Side-chain replacements in a nanobody against a winged helix protein

The target is a winged helix DNA-binding domain-containing protein: MKGKGELSINNMNPIGNLNKIFESRIRLGVMSILMVNNEINFNDLKQMLEVTDGNLASHLNTLEENGYIKVYKGFIGRKTNTTYAITATGEKAFKGHLIALENMIKFTK

The starting binder is a nanobody, numbered sequentially rather than by an antibody scheme: QLQLVESGGGLVQAGGSMRLSCAASRNIRLYLMGWHRQAPGKQRELVAKILFIYTYLADSVKGRFTISRDNTKNTVYLQMNSLKVEDTAVYYCAAYDLSTSEDYWGQGTQVTVSS

A model of the two together, with the target as the first chain:
């Protein structure tokens, strides 16, 4: 009875379902924050992640290049204010990565 | 499928504290958990959310409320300090399943803040 669905090699390779973009702790953290905070500015992200400006900017560029976040450039008064939000594509990819990680945990049981 | 049961509500004087609990019927590690509230005659509003260690608190409660979770007990908490009469509402626990995109709601617990 159990042999029917278990002939598929794809079900036996959970590492292949991990998303390399989310292997960075900082990029994973950005996505986690954006799941709970619909739109957040650069300085708040930096504070929540406890990282430097250059480090965070590089990771945000990677996420934007992959279509996982959207960047809104605007102003508060006369000062520039850049904010970030997760995209539908980013949410789906983030959820997929979390599911893949949980499946790996289940395999170790 | 997921069931959420709130507890800890009741009557409290303004300036007081209260902790709400939301017990889930199973593991909540892949759920975005939150608290909403609905005052009489008003629309339900988001109070707080938590995913992993990252939290959100609405501006009206920042500095007074804290959200936390205990995954070993499948429970989420809302600690409410410096309570005001305008905090009077039915408080609902909510869960968003990241794998299925389905929402789950508890039955709600009444919090009444008297002057």
């Amino acid at each position: 009875m159990k042999g029917k669905g278990e002939l598929s090699i794809n079900n036996m390779n959970p590492i292949g379902n991990l998303n390399k973009i989310f292997e960075s702790r900082i990029r994973l953290g950005v996505m986690s924050i954006l799941m709970v905070n619909n739109e957040i500015n650069f300085n708040d992200l930096k504070q929540m992640l406890e990282v430097t400006d250059g480090n965070l900017a590089s990771h945000l560029n990677t996420l934007e290049e992959n279509g996982y976040i959207k960047v809104y450039k605007g102003f508060i008064g006369r000062k520039t204010n850049t904010t970030y939000a997760i995209t539908a594509t980013g949410e789906k990819a983030f959820k997929g990565h979390l599911i893949a990680l949980e499946n790996m945990i289940k395999f170790t049981k | 499928q997921l069931q959420l049961v709130e507890s800890g509500g009741g009557l409290v004087q303004a300036g007081g504290s209260m902790r709400l609990s939301c017990a889930a019927s199973r593991n909540i590690r892949l759920y975005l958990m939150g608290w909403h509230r609905q005052a009489p005659g008003k629309q339900r509003e988001l109070v707080a959310k938590i995913l992993f260690i990252y939290t959100y608190l609405a501006d009206s409660v920042k500095g007074r409320f804290t959200i936390s979770r205990d995954n070993t007990k499948n429970t989420v908490y809302l600690q409410m300090n410096s309570l005001k009469v305008e905090d009077t509402a039915v408080y609902y626990c909510a869960a968003y399943d990241l794998s299925t995109s389905e929402d789950y709601w508890g039955q709600g617990t009444q919090v009444t803040v008297s002057s």

All structures and outcomes here come from computation, not from measurement.

Step 1 makes S101Y in the binder's CDR3. The mutant is predicted to bind the target far less avidly than the starting design. Binder S101 donates or accepts a hydrogen bond with target K95, whereas the tyrosine variant cannot be placed reliably on the target. A bulky ring may fit poorly beside this lysine, and the serine stays.

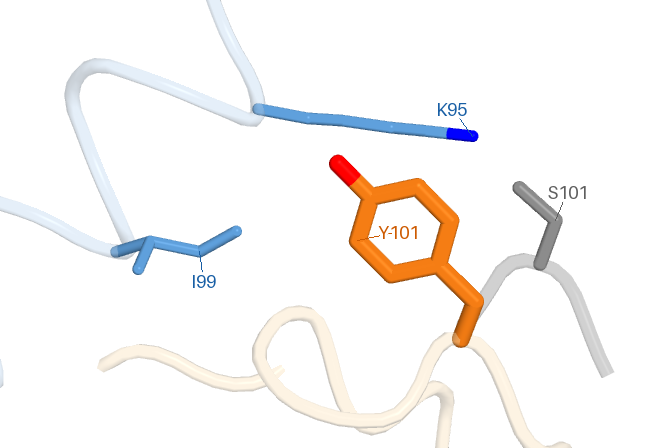
Binder S101Y near target K95 and I99, with the old side chain gray, the new one orange and target residues blue. Only one of the repeated predictions is pictured each time, with dashes for its possible hydrogen bonds; only those that persist from model to model count as bonds in the text.

Step 2 makes Y54F in CDR2. By prediction, the variant probably binds much less strongly. Binder Y54 rests against target G29, S32 and I33, and removing just its hydroxyl leaves the binding mode uncertain. No hydrogen bond is seen for that hydroxyl, so the contacts do not explain the loss.

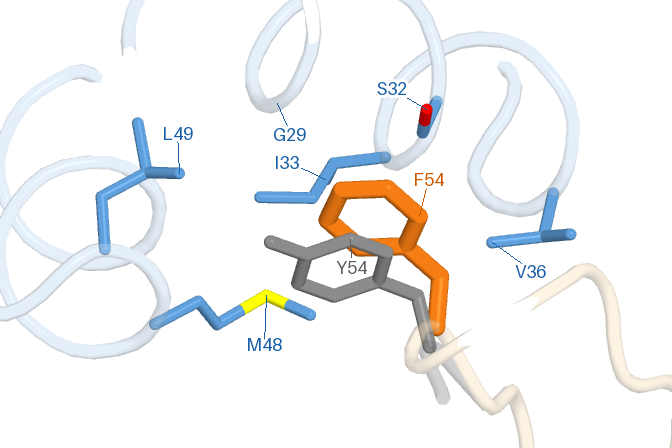
Binder Y54F, overlaid on the earlier pose, with target G29, S32, I33, V36, M48 and L49.

Step 3 makes Y56V, also in CDR2. The variant's modelled affinity is seemingly far lower than that of the starting design. Binder Y56 lies against N37 in a target loop, and with valine no dependable complex emerges. The short, branched side chain may be unable to reach that loop.

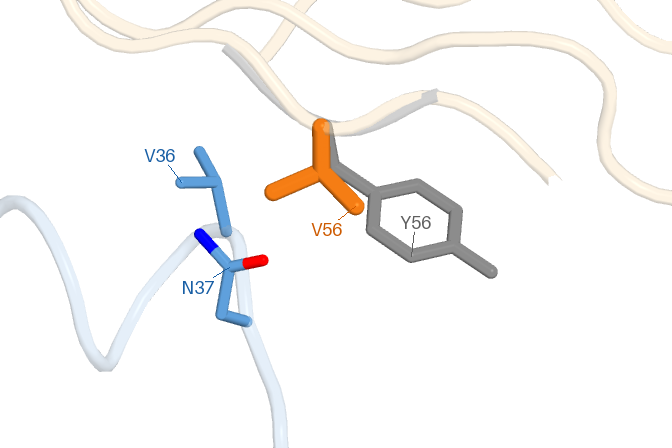
Binder Y56V, overlaid on the earlier pose, with target V36 and N37.

Step 4 makes Y56A. Under this replacement, predicted binding is far worse. Alanine leaves only a methyl group where the ring meets target N37, and the binder's placement is again unclear. Together with valine, this suggests that a small nonpolar side chain offers the loop too little.

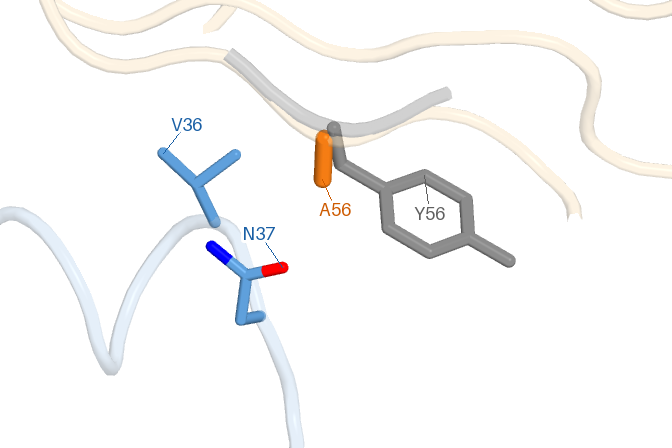
Binder Y56A beside target V36 and N37.

Step 5 makes L32Y in CDR1. The calculations indicate that it disfavors complex formation. Binder L32 makes a hydrophobic contact with target V36, while the variant's arrangement is too uncertain to read. Tyrosine may be too large or too polar for this spot.

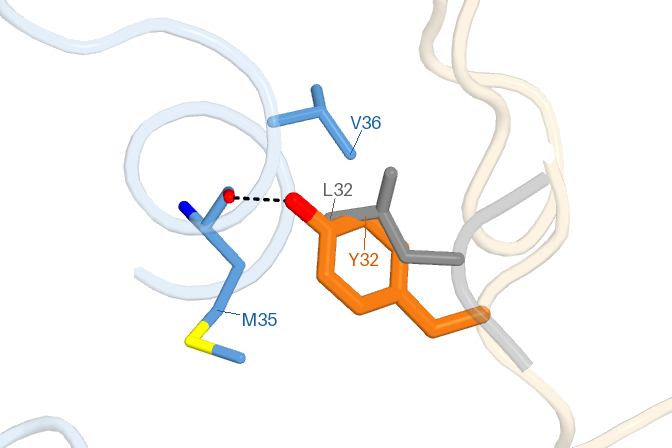
Binder L32Y beside target M35 and V36.

Step 6 makes K49S in CDR2. Relative to the starting design, it seems to strongly disfavor the modelled complex. Binder K49 leans on target V36, and the serine variant has no well-defined position on the target. Lysine carries a long hydrocarbon stem beneath its charge, which plausibly covers the valine in a way serine cannot. The starting design remains the best design so far.

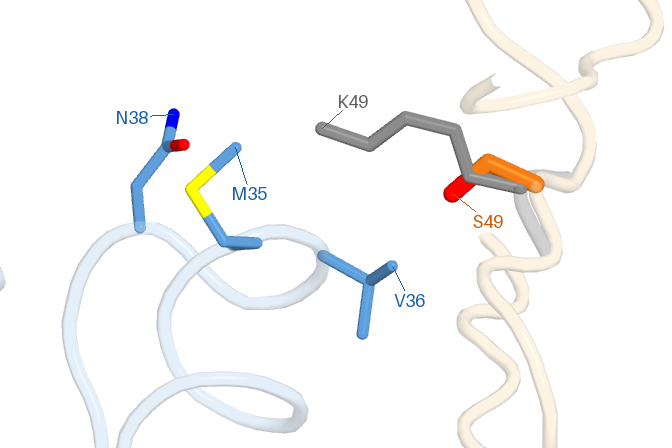
Binder K49S, overlaid on the earlier pose, with target M35, V36 and N38.

Step 7 makes S99L in CDR3. The mutant is expected to bind more avidly than the best design so far. Binder S99 touches only target I99, but leucine spans target L98, I99 and E102 along a helix. Covering more of this largely hydrophobic surface apparently outweighs two lost contacts, binder F52 with target L98 and binder Y54 with target G29. S99L is carried forward.

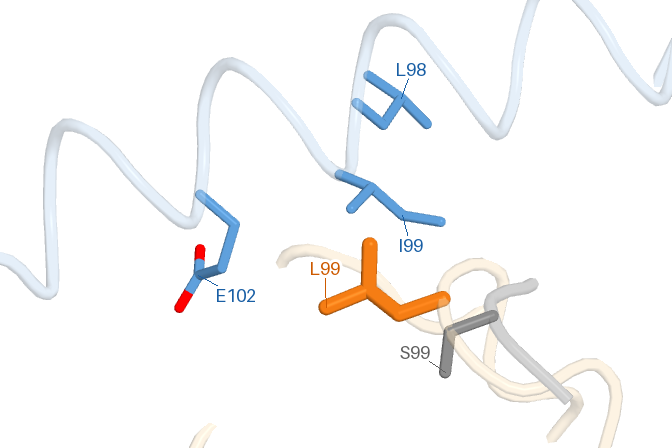
Binder S99L against target L98, I99 and E102.

Step 8 makes L99A in that new design. The variant probably binds less strongly, according to the prediction. Alanine keeps the contact with target I99 but gives up target L98 and E102. Binder L30 and F52 regain contact with target L98, while the binder's own L98 loses it. Serine and alanine both trail leucine, which suggests that position 99 benefits from nonpolar reach. Leucine stays.

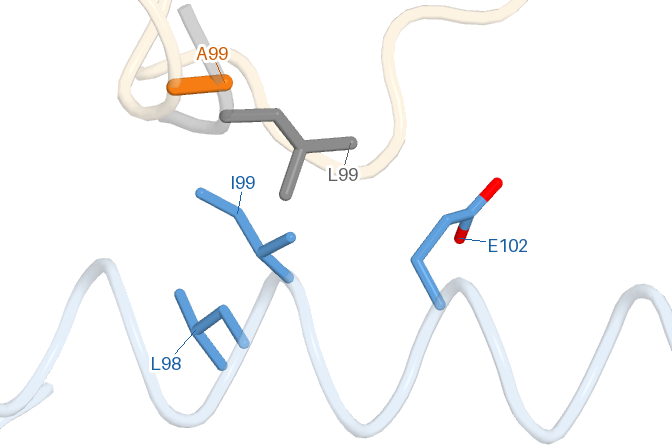
Binder L99A against target L98, I99 and E102.

Step 9 makes K49I/L98Q, in the binder's CDR2 and CDR3. Compared with the best design so far, the variant's computed affinity appears far lower. Beforehand, binder K49 meets target V36 and binder L98 meets target L98; afterward, no trustworthy arrangement is found. Isoleucine shortens one side chain and glutamine makes the other polar, but either or both could be responsible. Neither is kept.

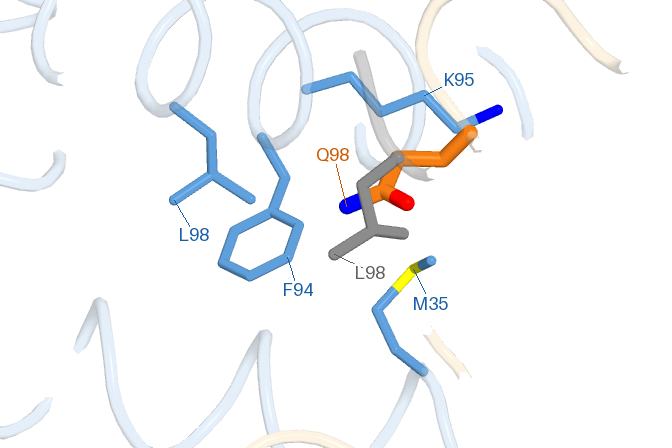
Binder L98Q, overlaid on the earlier pose, with target M35, F94, K95 and L98.

Step 10 makes L30F/S101D, in CDR1 and CDR3. With this pair, predicted binding is better. Binder L30 by now only grazes target E102, whereas phenylalanine lies against both target L98 and E102. At binder position 101, aspartate turns the hydrogen bond with target K95 into a salt bridge, and binder R29 also gains a salt bridge with target E102. Broader packing and complementary charge are both plausible causes, and their shares cannot be separated. Both replacements are carried forward.

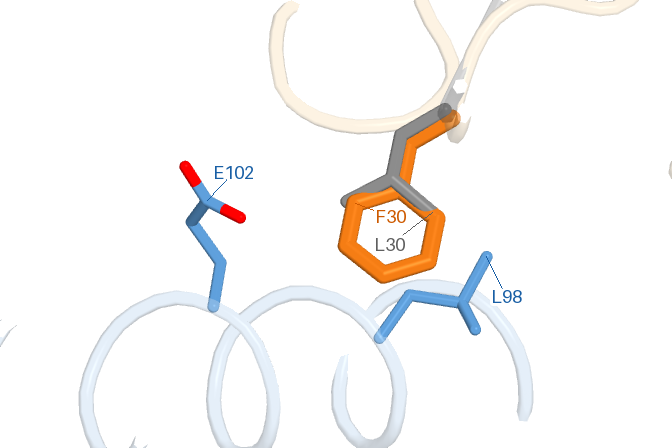
Binder L30F beside target L98 and E102.

Step 11 makes I50F/F52L in CDR2. The calculations indicate that the pair strongly disfavors complex formation. Binder I50 has only a glancing contact with target V36, binder F52 sits on target S32, and the variant cannot be positioned with any certainty. Added bulk at 50 might distort the loop, or the ring at 52 might be needed. The pair is dropped.

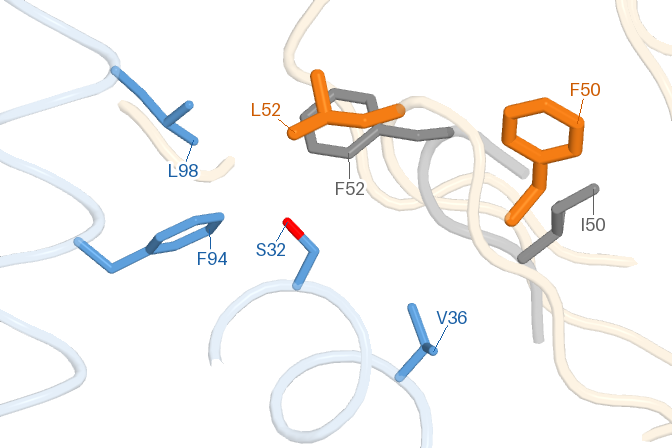
Binder I50F/F52L with target S32, V36, F94 and L98.

Step 12 makes Y56N. Relative to the best design so far, it seems to leave predicted complex formation about unchanged. Asparagine keeps the contact with target N37 and adds a hydrogen bond to the backbone of target V36, while the backbone of binder T55 loses its hydrogen bond to target N37. The amide may make up for its smaller size in a way valine and alanine cannot, although those belong to an earlier design. Tyrosine stays.

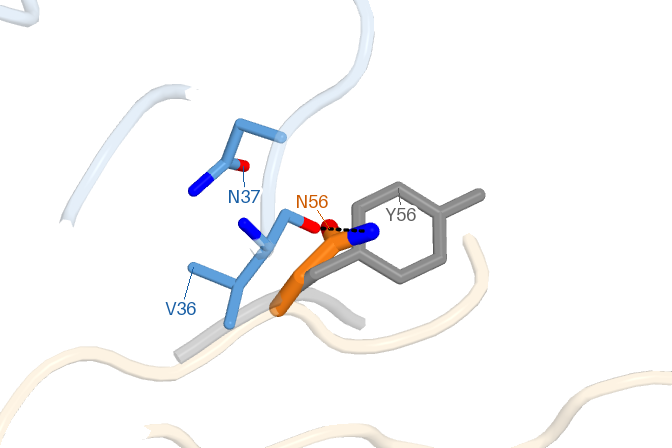
Binder Y56N beside target V36 and N37.

Step 13 makes L32I in CDR1. In the model, this mutant should bind more avidly than the best design so far. Isoleucine retains leucine's contact with target V36 and adds target M35, and binder L51 comes to rest on target S32 as well. The two isomers differ in where they branch, so the gain probably comes from shape. That reading also fits the poorer result with the larger tyrosine. L32I is carried forward.

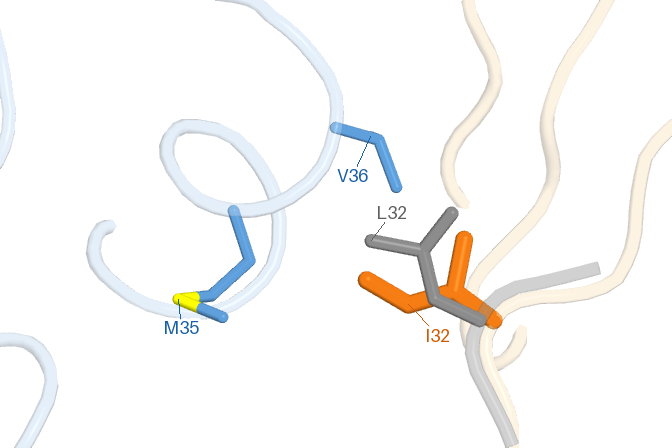
Binder L32I beside target M35 and V36.

Step 14 makes Y56N again, now in the design carrying binder I32. The variant is predicted to bind about as strongly. Asparagine once more touches target N37 and hydrogen bonds to the backbone of target V36, this time with no contact lost elsewhere. An extra hydrogen bond need not be a net gain, perhaps because it only offsets the missing ring. Tyrosine is retained.

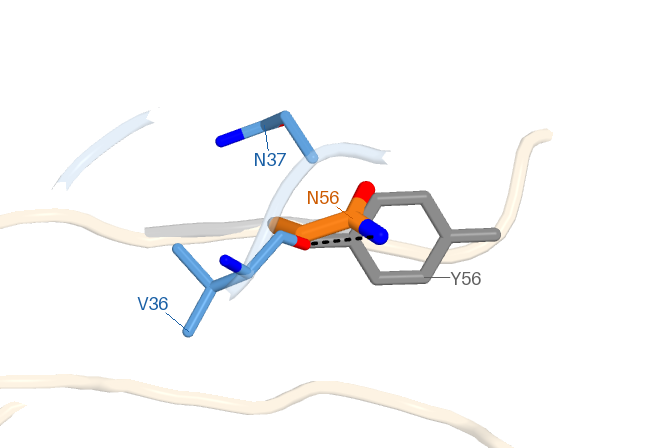
Binder Y56N with target V36 and N37.

Step 15 makes Y54I in CDR2. Its modelled affinity is seemingly far lower than that of the best design so far. Binder Y54 now spreads across target G29, S32, I33, M48 and L49. Isoleucine keeps target S32 and I33 and picks up V36, but loses the rest, and binder L51 parts from target S32 and M35. Reduced reach may explain this loss. Since phenylalanine also fares badly in the starting design, the position seems to depend on the whole tyrosine, which stays.

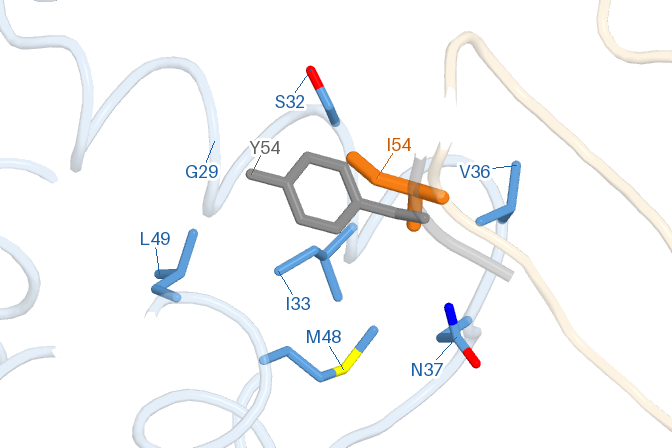
Binder Y54I among target G29, S32, I33, V36, N37, M48 and L49.

Step 16 makes D101E in CDR3. Under this replacement, computed binding is essentially unaffected. Glutamate preserves the salt bridge with target K95 and also lies against that lysine. The charge pairing appears to tolerate either chain length, and aspartate is kept.

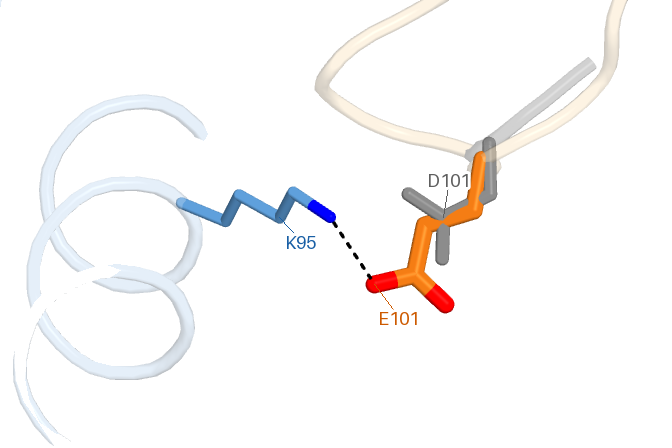
Binder D101E beside target K95.

The best design overall carries L30F/L32I/S99L/S101D and is predicted to bind far better than the starting design, with a confidently modelled interface. Its sequence is: QLQLVESGGGLVQAGGSMRLSCAASRNIRFYIMGWHRQAPGKQRELVAKILFIYTYLADSVKGRFTISRDNTKNTVYLQMNSLKVEDTAVYYCAAYDLLTDEDYWGQGTQVTVSS

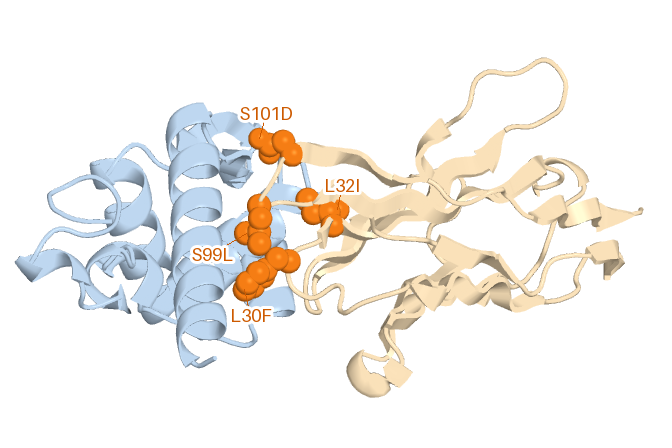
The whole final complex, with the target pale blue, the binder pale orange and the side chains that differ from the start as orange spheres.

On the target's helical surface from F94 to I105, the predictions favor hydrophobic coverage with a polar partner for K95. Leucine at binder position 99 does better than serine or alanine, reaching target L98, I99 and E102. Phenylalanine at binder 30 and aspartate at 101 are favored as a pair, and glutamate serves about equally at 101. Binder Y96 and L98 also meet target K95, and binder R29 ends up against target I105, though none of these three is tested alone.

Around target G29 to N37, the predictions favor a close fit: isoleucine at binder 32 against target M35 and V36, the long lysine at binder 49 over target V36, and tyrosine at binder 54 reaching to target M48 and L49. Binder 56 accepts tyrosine or asparagine beside target N37, while binder L51 and F52 cover target S32.

In the binder, the predictions argue against tyrosine at 32 or 101, serine at 49, phenylalanine or isoleucine at 54, small nonpolar residues at 56 and short side chains at 99, as well as the combinations K49I/L98Q and I50F/F52L.